A nanobody against a STAS domain protein from Chloroflexota

How does a binder hold a surface that is greasy in some places and polar in others? On this STAS domain-containing protein from Chloroflexota, the site combines helices bearing leucine, valine and methionine with serines, a tyrosine and charged residues of both signs. A nanobody must cover the nonpolar parts while finding partners for any polar groups it buries.

The target sequence: MMKISVSQAKGRIEVTILRPHGDLDAASYTDLIAAAQEARQAGASDILLDLAGTPYMSSSGLVALQSIAALLRDEEPPDLEAGWDAIRAIKRGPEAGFQEHFKLLNPRPRVSHVLEMVGFTRFLEVHTDLEEAVASF

The starting nanobody: QVQLQESGGGLVQAGGSLRLSCKASGINFDDSVFTWYRQAPGKERELVALIIILGLRGTVDSVKGRFTISRDNVQNTVYLEMNNLKPEDTAVYYCNAFDLEAFRQYWGQGTQVTVSS

Predicted complex (target, then binder):
């Protein structure tokens, strides 16, 4: 349903770039999770999510980002029925170290503000330059 | 017209329990991030608990294991269940909603919680 472009770039290591086109909401967020799962099954270990084509991100979009971050840390999937501690995830930001294998590129101002307000920028690196982002892995 | 109405505050002895409610109207409830803040006299407003969607919620360390945030999407209401209350929990508690679709933040009027020793 959601169009997601997939490409590769090589910095110090190979990085898979996911480029969703359109809003990340209740209708689309599982498509993004599935794309990340497929990339990992195909051998990707480092994913850059390019958000330049995503004007809006709902609460479901935030769930997708958290799910992909957990996937790429080889953590067990969050148990959504038992509740996930979003405050704990926020507290794991700079002091607990940034996520090394999942980074964001070019969120638009509205999306960037949401990520900052809910604290996701404390544990996910956000880049504004493709070459810099790829080299950061 | 957006309204966030807190209720459930009051006077309680240390060790007691209270359940705060925040009933929301005029917002996209399902796609809003809800936060409880509190402000004691002479102090800055501080985060207590946050809920994004079912399964993605939490509390700050100082109230962990004592406070639980939850939401009822049928009643458009967010709850803060407070157990084992301590005098340092005394504050005005505020409900905050960030409506992601409207890209706007809203505050309730607050409800007083007073915990006597």
């Amino acid at each position: 349903m959601m169009k997601i472009s997939v490409s590769q770039a090589k910095g110090r290591i190979e990085v898979t770039i996911l480029r969703p086109h359109g809003d990340l909401d209740a209708a689309s967020y599982t498509d993004l999770i599935a794309a990340a799962q497929e990339a990992r099954q195909a051998g990707a270990s480092d994913i850059l999510l390019d958000l330049a084509g995503t004007p809006y991100m709902s609460s479901s979009g935030l769930v997708a980002l958290q799910s992909i971050a957990a996937l790429l840390r080889d953590e067990e999937p969050p148990d959504l029925e038992a509740g996930w501690d979003a405050i704990r995830a926020i507290k794991r930001g700079p002091e607990a170290g940034f996520q090394e294998h999942f980074k964001l590129l070019n969120p638009r101002p509205r999306v960037s503000h949401v990520l900052e307000m809910v604290g996701f920028t404390r544990f996910l690196e956000v880049h504004t330059d493709l070459e810099e982002a790829v080299a950061s892995f | 017209q957006v309204q966030l109405q807190e209720s459930g505050g009051g006077l309680v002895q240390a060790g007691g329990s209270l359940r705060l409610s925040c009933k929301a109207s005029g917002i996209n409830f399902d796609d809003s991030v809800f936060t409880w803040y509190r402000q004691a006299p002479g102090k800055e407003r501080e985060l207590v608990a946050l809920i994004i969607i079912l399964g993605l919620r939490g509390t700050v360390d100082s109230v962990k294991g004592r406070f639980t945030i939850s939401r009822d999407n049928v009643q458009n209401t967010v709850y803060l269940e407070m157990n084992n209350l301590k005098p340092e929990d005394t504050a005005v508690y505020y409900c905050n909603a960030f409506d992601l679709e409207a890209f706007r933040q809203y505050w309730g009027q607050g409800t007083q919680v007073t915990v006597s020793s």

Residues are numbered sequentially along each chain, without an antibody numbering scheme. Every structure and outcome here is a computer prediction, and none is measured. Each step mutates the parent sequence, meaning the best nanobody so far, and is compared with it.

1. What happens with D to S at position 31 in CDR1 and L to Y at position 54 in CDR2? The pair is disfavored by the calculation. The parent's D31 hydrogen-bonds to target Y56 and S59 and rests against S58, while its L54 only grazes target L80. The variant cannot be placed reliably. Serine may be too short for those bonds, but the tyrosine could also be responsible.

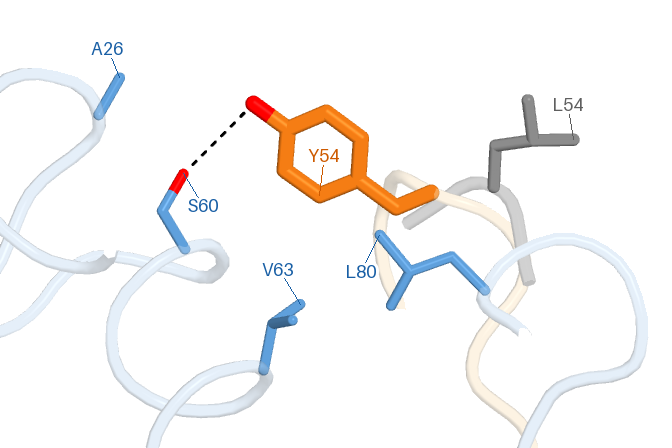
L to Y at position 54 near target A26, S60, V63 and L80, with the old side chain gray, the new one orange and target residues blue, as in all the close-ups. Only one of the repeated predictions is pictured each time, with dashes for its possible hydrogen bonds; the text follows the consensus of the predictions, so the two can differ.

2. Can CDR3 take F to Y at both positions 98 and 103? The calculation disfavors this, and the parent stays. Binder F98 lies against target M117, and binder F103 against target R110, H113 and V114. Each ring gains a hydroxyl, which is costly to bury without a partner. With no trustworthy model of the variant, this step cannot say which is at fault.

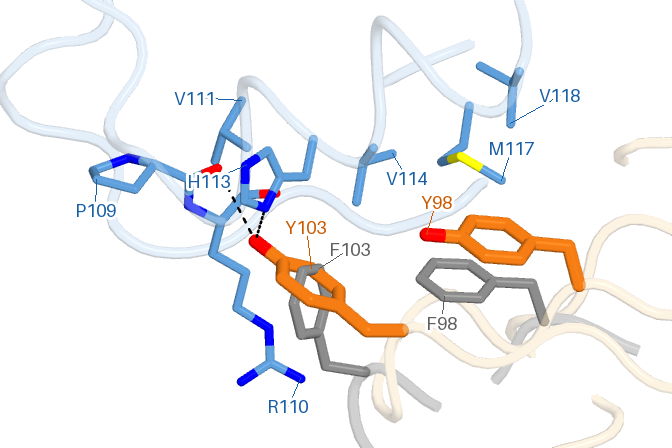
F to Y at positions 98 and 103, with target R110, H113, V114, M117 and V118.

3. What about L to Y at position 50, G to D at 55 and G to Q at 58, all in CDR2? Together they are disfavored. In the parent, L50 sits against target I87, G55 brushes target L80, and G58 brushes target D85 and I87. All the replacements add bulk, and losing glycines restricts the backbone. Either might upset the loop, though the variant's placement is too uncertain to tell.

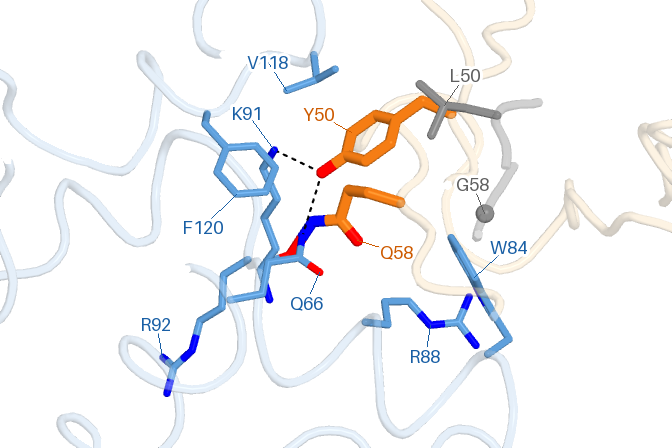
L to Y at position 50 and G to Q at 58, with target Q66, W84, R88, V118 and F120.

4. Suppose we make I to H at position 52 and I to S at 53 in CDR2, with F to H at 98 in CDR3? The calculation disfavors the set. Binder I52 covers target S59 and L62, I53 meets target V63, and F98 meets target M117. No dependable complex emerges, plausibly because polar side chains now face a largely nonpolar surface.

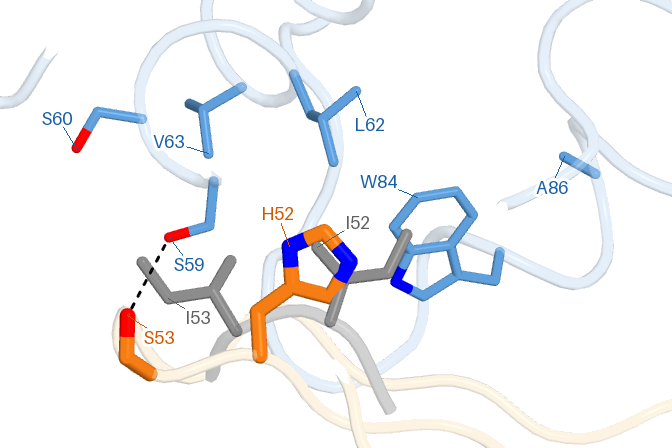
I to H at position 52 and I to S at 53, with target S59, S60, L62 and V63.

5. And I to A at position 52 alone? This mutation is disfavored, leaving the starting nanobody as parent. Alanine keeps the nonpolar character but gives up most of the side chain that reaches target S59 and L62. The model no longer settles on a binding arrangement, suggesting that this position needs more than a methyl group.

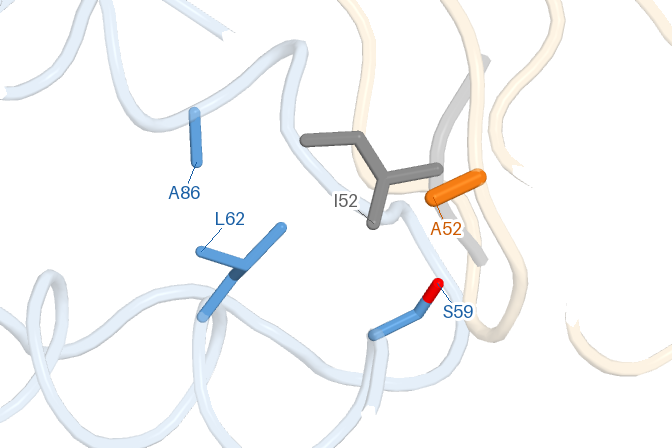
I to A at position 52, with target S59, L62 and A86.

6. How do L to D at position 56, G to P at 58 and F to L at 103 fare? They are disfavored by the calculation. A charge replaces the leucine lying against target V63 and Q66, proline constrains CDR2 near target D85 and I87, and CDR3 loses the ring against target R110, H113 and V114. Any of these could explain why the variant has no clear docking position.

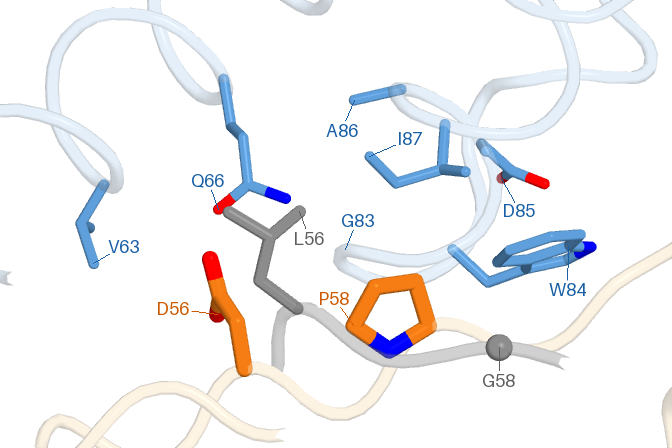
L to D at position 56 and G to P at 58, with target V63, Q66, W84, D85 and I87.

7. What does F to Y at position 103 do by itself? The calculation favors it, and it enters the parent sequence. The ring still lies against target R110 and H113, and although it leaves V114, it now hydrogen-bonds to H113. Binder F98 also gains contact with H113, while binder D31 loses target S58 and binder E101 loses its backbone bond to target R110. The hydroxyl seems to pay its way by finding a partner. This points to Y98, alone or in combination, as the trouble in step 2.

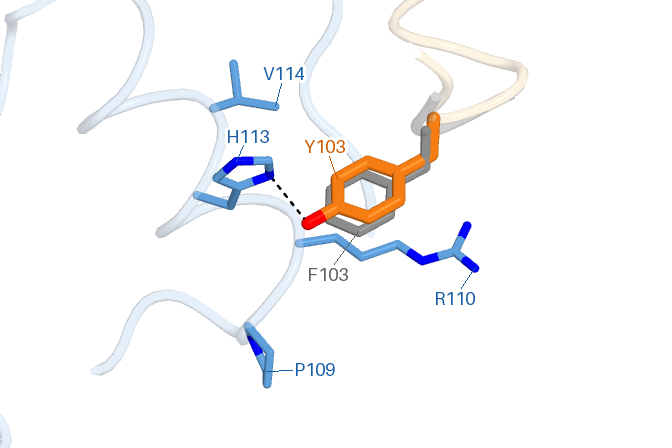
F to Y at position 103, with target P109, R110, H113 and V114.

8. What follows from D to N at position 31 with E to R at 101 in CDR3? The pair is favored, and both are carried forward. Where D31 bonded to target S59, N31 keeps the bond to its backbone, bonds to Y56 and rests on S58. R101 lies against target Y56, which glutamate only skimmed. The nanobody shifts, so that its L47 and L50 leave target I87 and its L56 leaves target W84. Removing negative charge near target D23 and D25 may help, but neither mutation can take the credit alone.

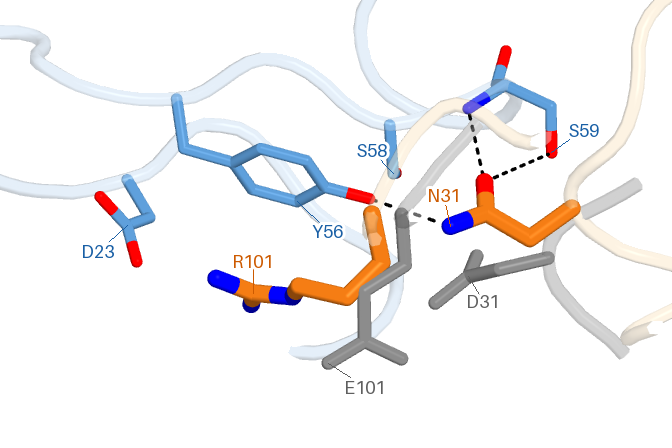
D to N at position 31 and E to R at 101, with target D23, Y56, S58 and S59.

9. Does I to L at position 53 matter? The calculation is essentially indifferent, so the parent is kept. Isoleucine presses against target V63, whereas leucine makes only glancing contact with S59 and V63. Apparently a snug fit to V63 is not essential when the side chain keeps its size and nonpolar character.

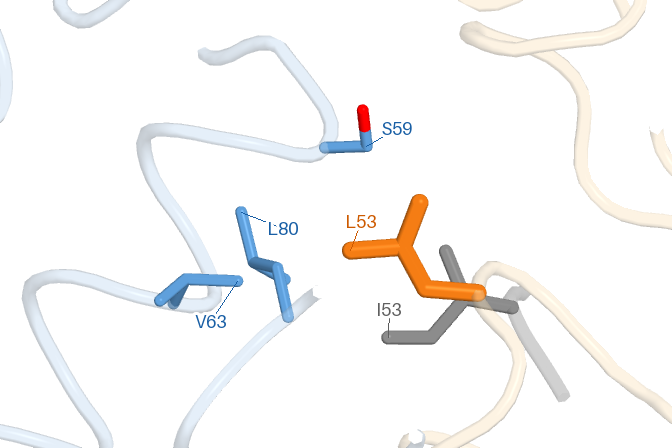
I to L at position 53, with target S59, V63 and L80.

10. What if I to L at position 53 comes with I to V at 52 and R to K at 57 in CDR2? This combination is favored by the calculation and becomes the parent sequence. Binder I52 touched target S59, L62 and V118, but V52 keeps only S59, and L53 now lies against S59 in place of V63. K57 brushes target G83, W84 and D85, where arginine had no lasting contact. The nanobody shifts again, and its framework K64 forms a salt bridge with target D85. The gain may come from this reseating, with no single mutation isolated as its cause.

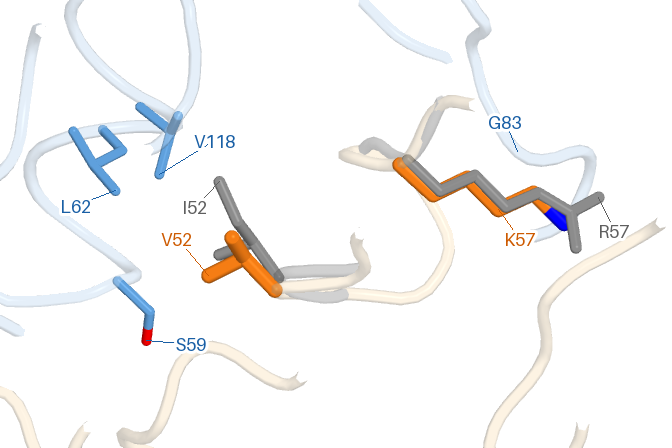
I to V at position 52 and R to K at 57, with the old binder laid onto the new pose beside target S59, L62, G83 and V118.

11. Is there room for D to G at position 30 in CDR1 with F to Y at 98? The calculation strongly disfavors the pair, and the complex becomes uncertain. Binder D30 bonds to target S59 through its backbone, which glycine might loosen. Binder F98 lies against target H113 and M117, where a hydroxyl may lack a partner. Both variants carrying Y98 lose ground, though neither tests it alone.

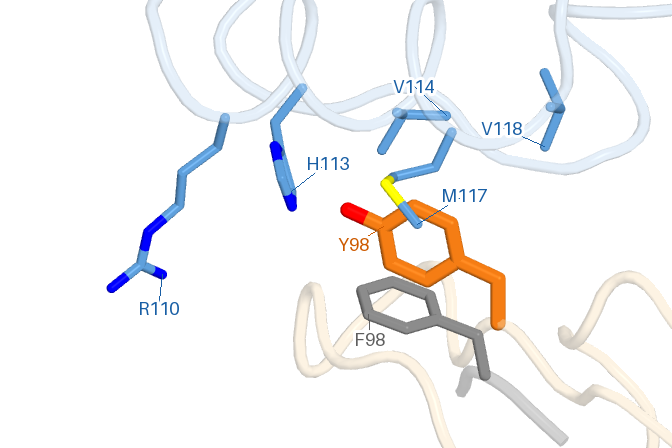
F to Y at position 98, with target R110, H113, V114, M117 and V118.

12. What if we return N to D at position 31 and R to E at 101? The reversal is disfavored. D31 keeps the bonds to target S59 but loses Y56 and S58. In the present parent, R101 forms a salt bridge with target D23 and lies against Y56, whereas glutamate loses the bridge and hardly reaches the ring. Binder K64 also parts from target D85. As in step 8, this acidic neighborhood appears to prefer the amide and the positive charge, taken together.

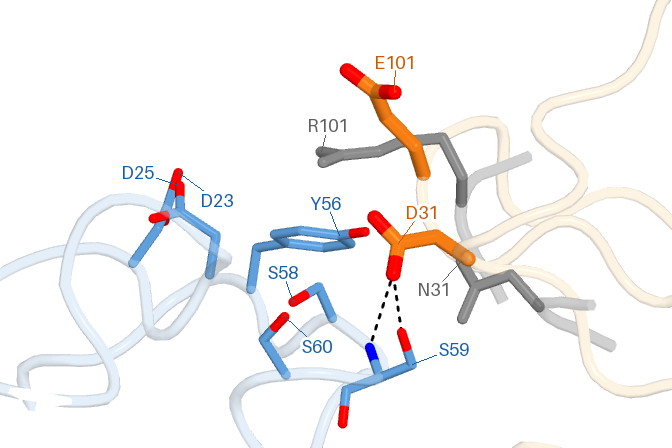
N to D at position 31 and R to E at 101, with target D23, D25, Y56, S58 and S59.

13. What does V to G at position 33 in CDR1 do? It is heavily disfavored. The valine nestles against target M117 and V118, and without it no credible complex is found. Glycine presumably leaves a gap over this nonpolar patch and may also make the binder's backbone floppier.

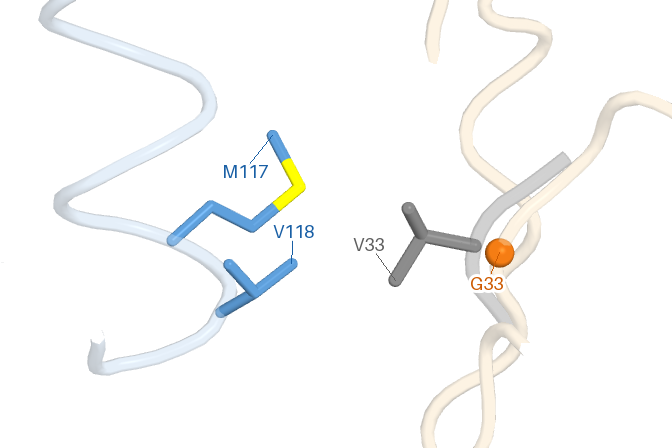
V to G at position 33, with the variant laid onto the earlier design's pose beside target M117 and V118.

14. Can we make L to Y at position 56 and F to L at 98? The calculation disfavors this by a wide margin. By now binder L56 sits against target L62 and F120, while F98 spans target H113 and M117. Tyrosine may crowd the first spot, and leucine may underfill the second. The variant has no reliable placement to distinguish these possibilities.

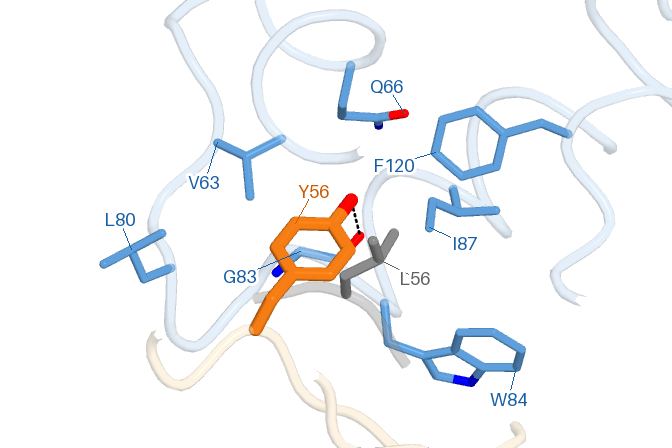
L to Y at position 56, with target V63, Q66, W84, I87 and F120.

15. How about N to S at position 31 alone? This is strongly disfavored, and the model cannot place the nanobody with assurance. N31 hydrogen-bonds to target Y56 and to S59, including its backbone, while resting on S58. Serine is polar too, but probably too short to span these partners, a reading consistent with step 1.

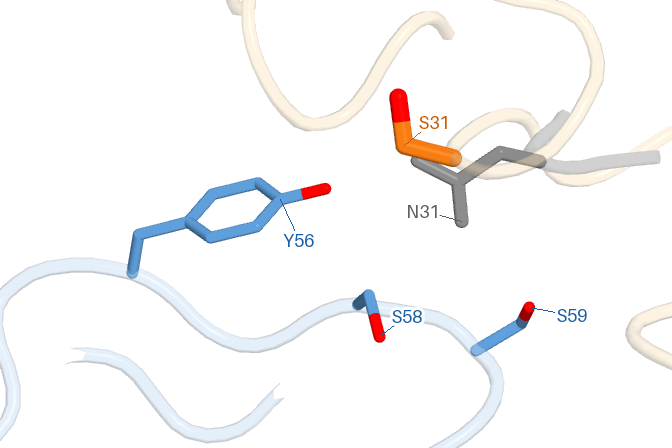
N to S at position 31, with target Y56, S58 and S59.

16. What comes of Y to S at position 103? The calculation sharply disfavors it. Tyrosine lies against target R110 and H113 and bonds to the histidine, while serine only grazes R110. A new backbone bond from binder R101 to target R110 does not compensate. The hydroxyl seems useful only with a ring to carry it out to its partner and cover the helix.

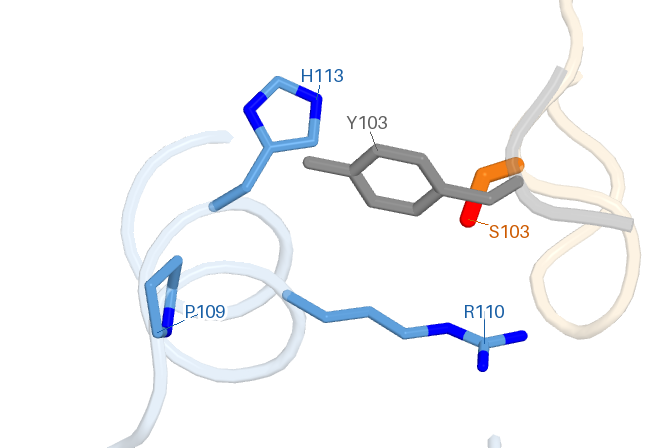
Y to S at position 103, with target P109, R110 and H113.

17. And N to I at position 31? It is disfavored by a large margin, with no convincing complex. Isoleucine is close to asparagine in size, but its side chain cannot hydrogen-bond to target Y56 or S59. Taken with the serine result, this suggests that the position needs both reach and polarity.

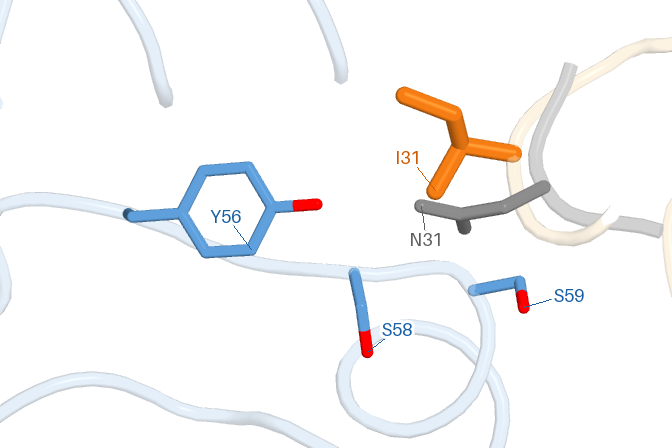
N to I at position 31, with target Y56, S58 and S59.

18. What happens with L to G at position 54 and Y to F at 103? The calculation strongly disfavors the pair. Binder L54 brushes target L80 and G83, and glycine retains only the light touch on L80. F103 still covers target R110 and H113 but loses the hydrogen bond. Binder L100 gains target Y56, yet N31 loses target S58 and the S59 backbone, and K64 loses its bridge to target D85. The missing hydroxyl fits step 7, although the glycine may share the blame.

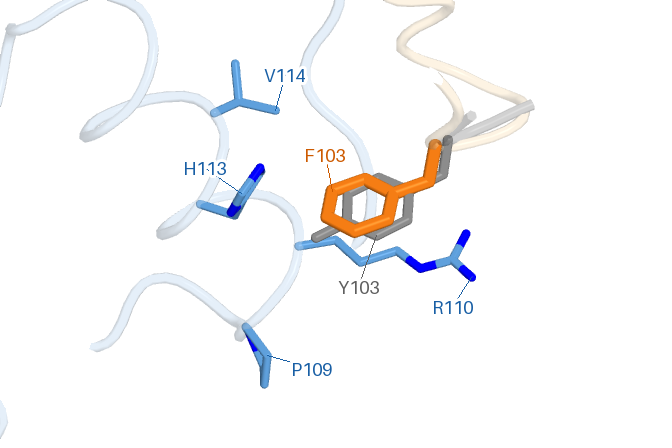
Y to F at position 103, with target P109, R110, H113 and V114.

The best design is the one from step 10, strongly favored over the start and with a confidently predicted interface. It carries D to N at position 31, I to V at 52, I to L at 53, R to K at 57, E to R at 101 and F to Y at 103.

Its sequence: QVQLQESGGGLVQAGGSLRLSCKASGINFDNSVFTWYRQAPGKERELVALIVLLGLKGTVDSVKGRFTISRDNVQNTVYLEMNNLKPEDTAVYYCNAFDLRAYRQYWGQGTQVTVSS

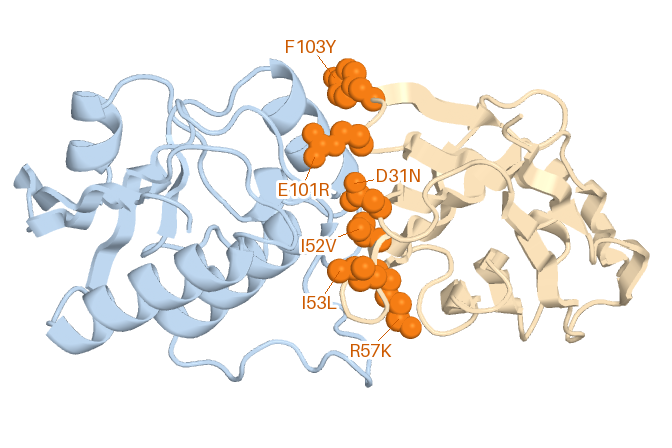
The whole final complex, with the target pale blue, the binder pale orange and the side chains that differ from the start as orange spheres.

So what does this target want? The predictions favor a polar anchor, with binder N31 bonding to target Y56 and S59 and the backbone of binder D30 also holding S59. They favor nonpolar cover alongside it: binder V33 on target M117 and V118, F98 on H113 and M117, L100 on S58, S59 and V114, L56 on L62 and F120, and medium-sized aliphatic side chains at 52 and 53 against S59. At binder position 103 they favor tyrosine, with its ring on target R110 and H113 and its hydroxyl bonded to the histidine. Positive charges complete the modelled interface, binder R101 pairing with target D23 and K64 with D85, though neither is tested alone.

The predictions argue against serine or isoleucine at binder position 31, glycine at 33, alanine at 52 and serine at 103, and against acidic residues at 31 and 101 together. Replacing binder L56 or F98 also looks risky, although that evidence comes only from combined mutations.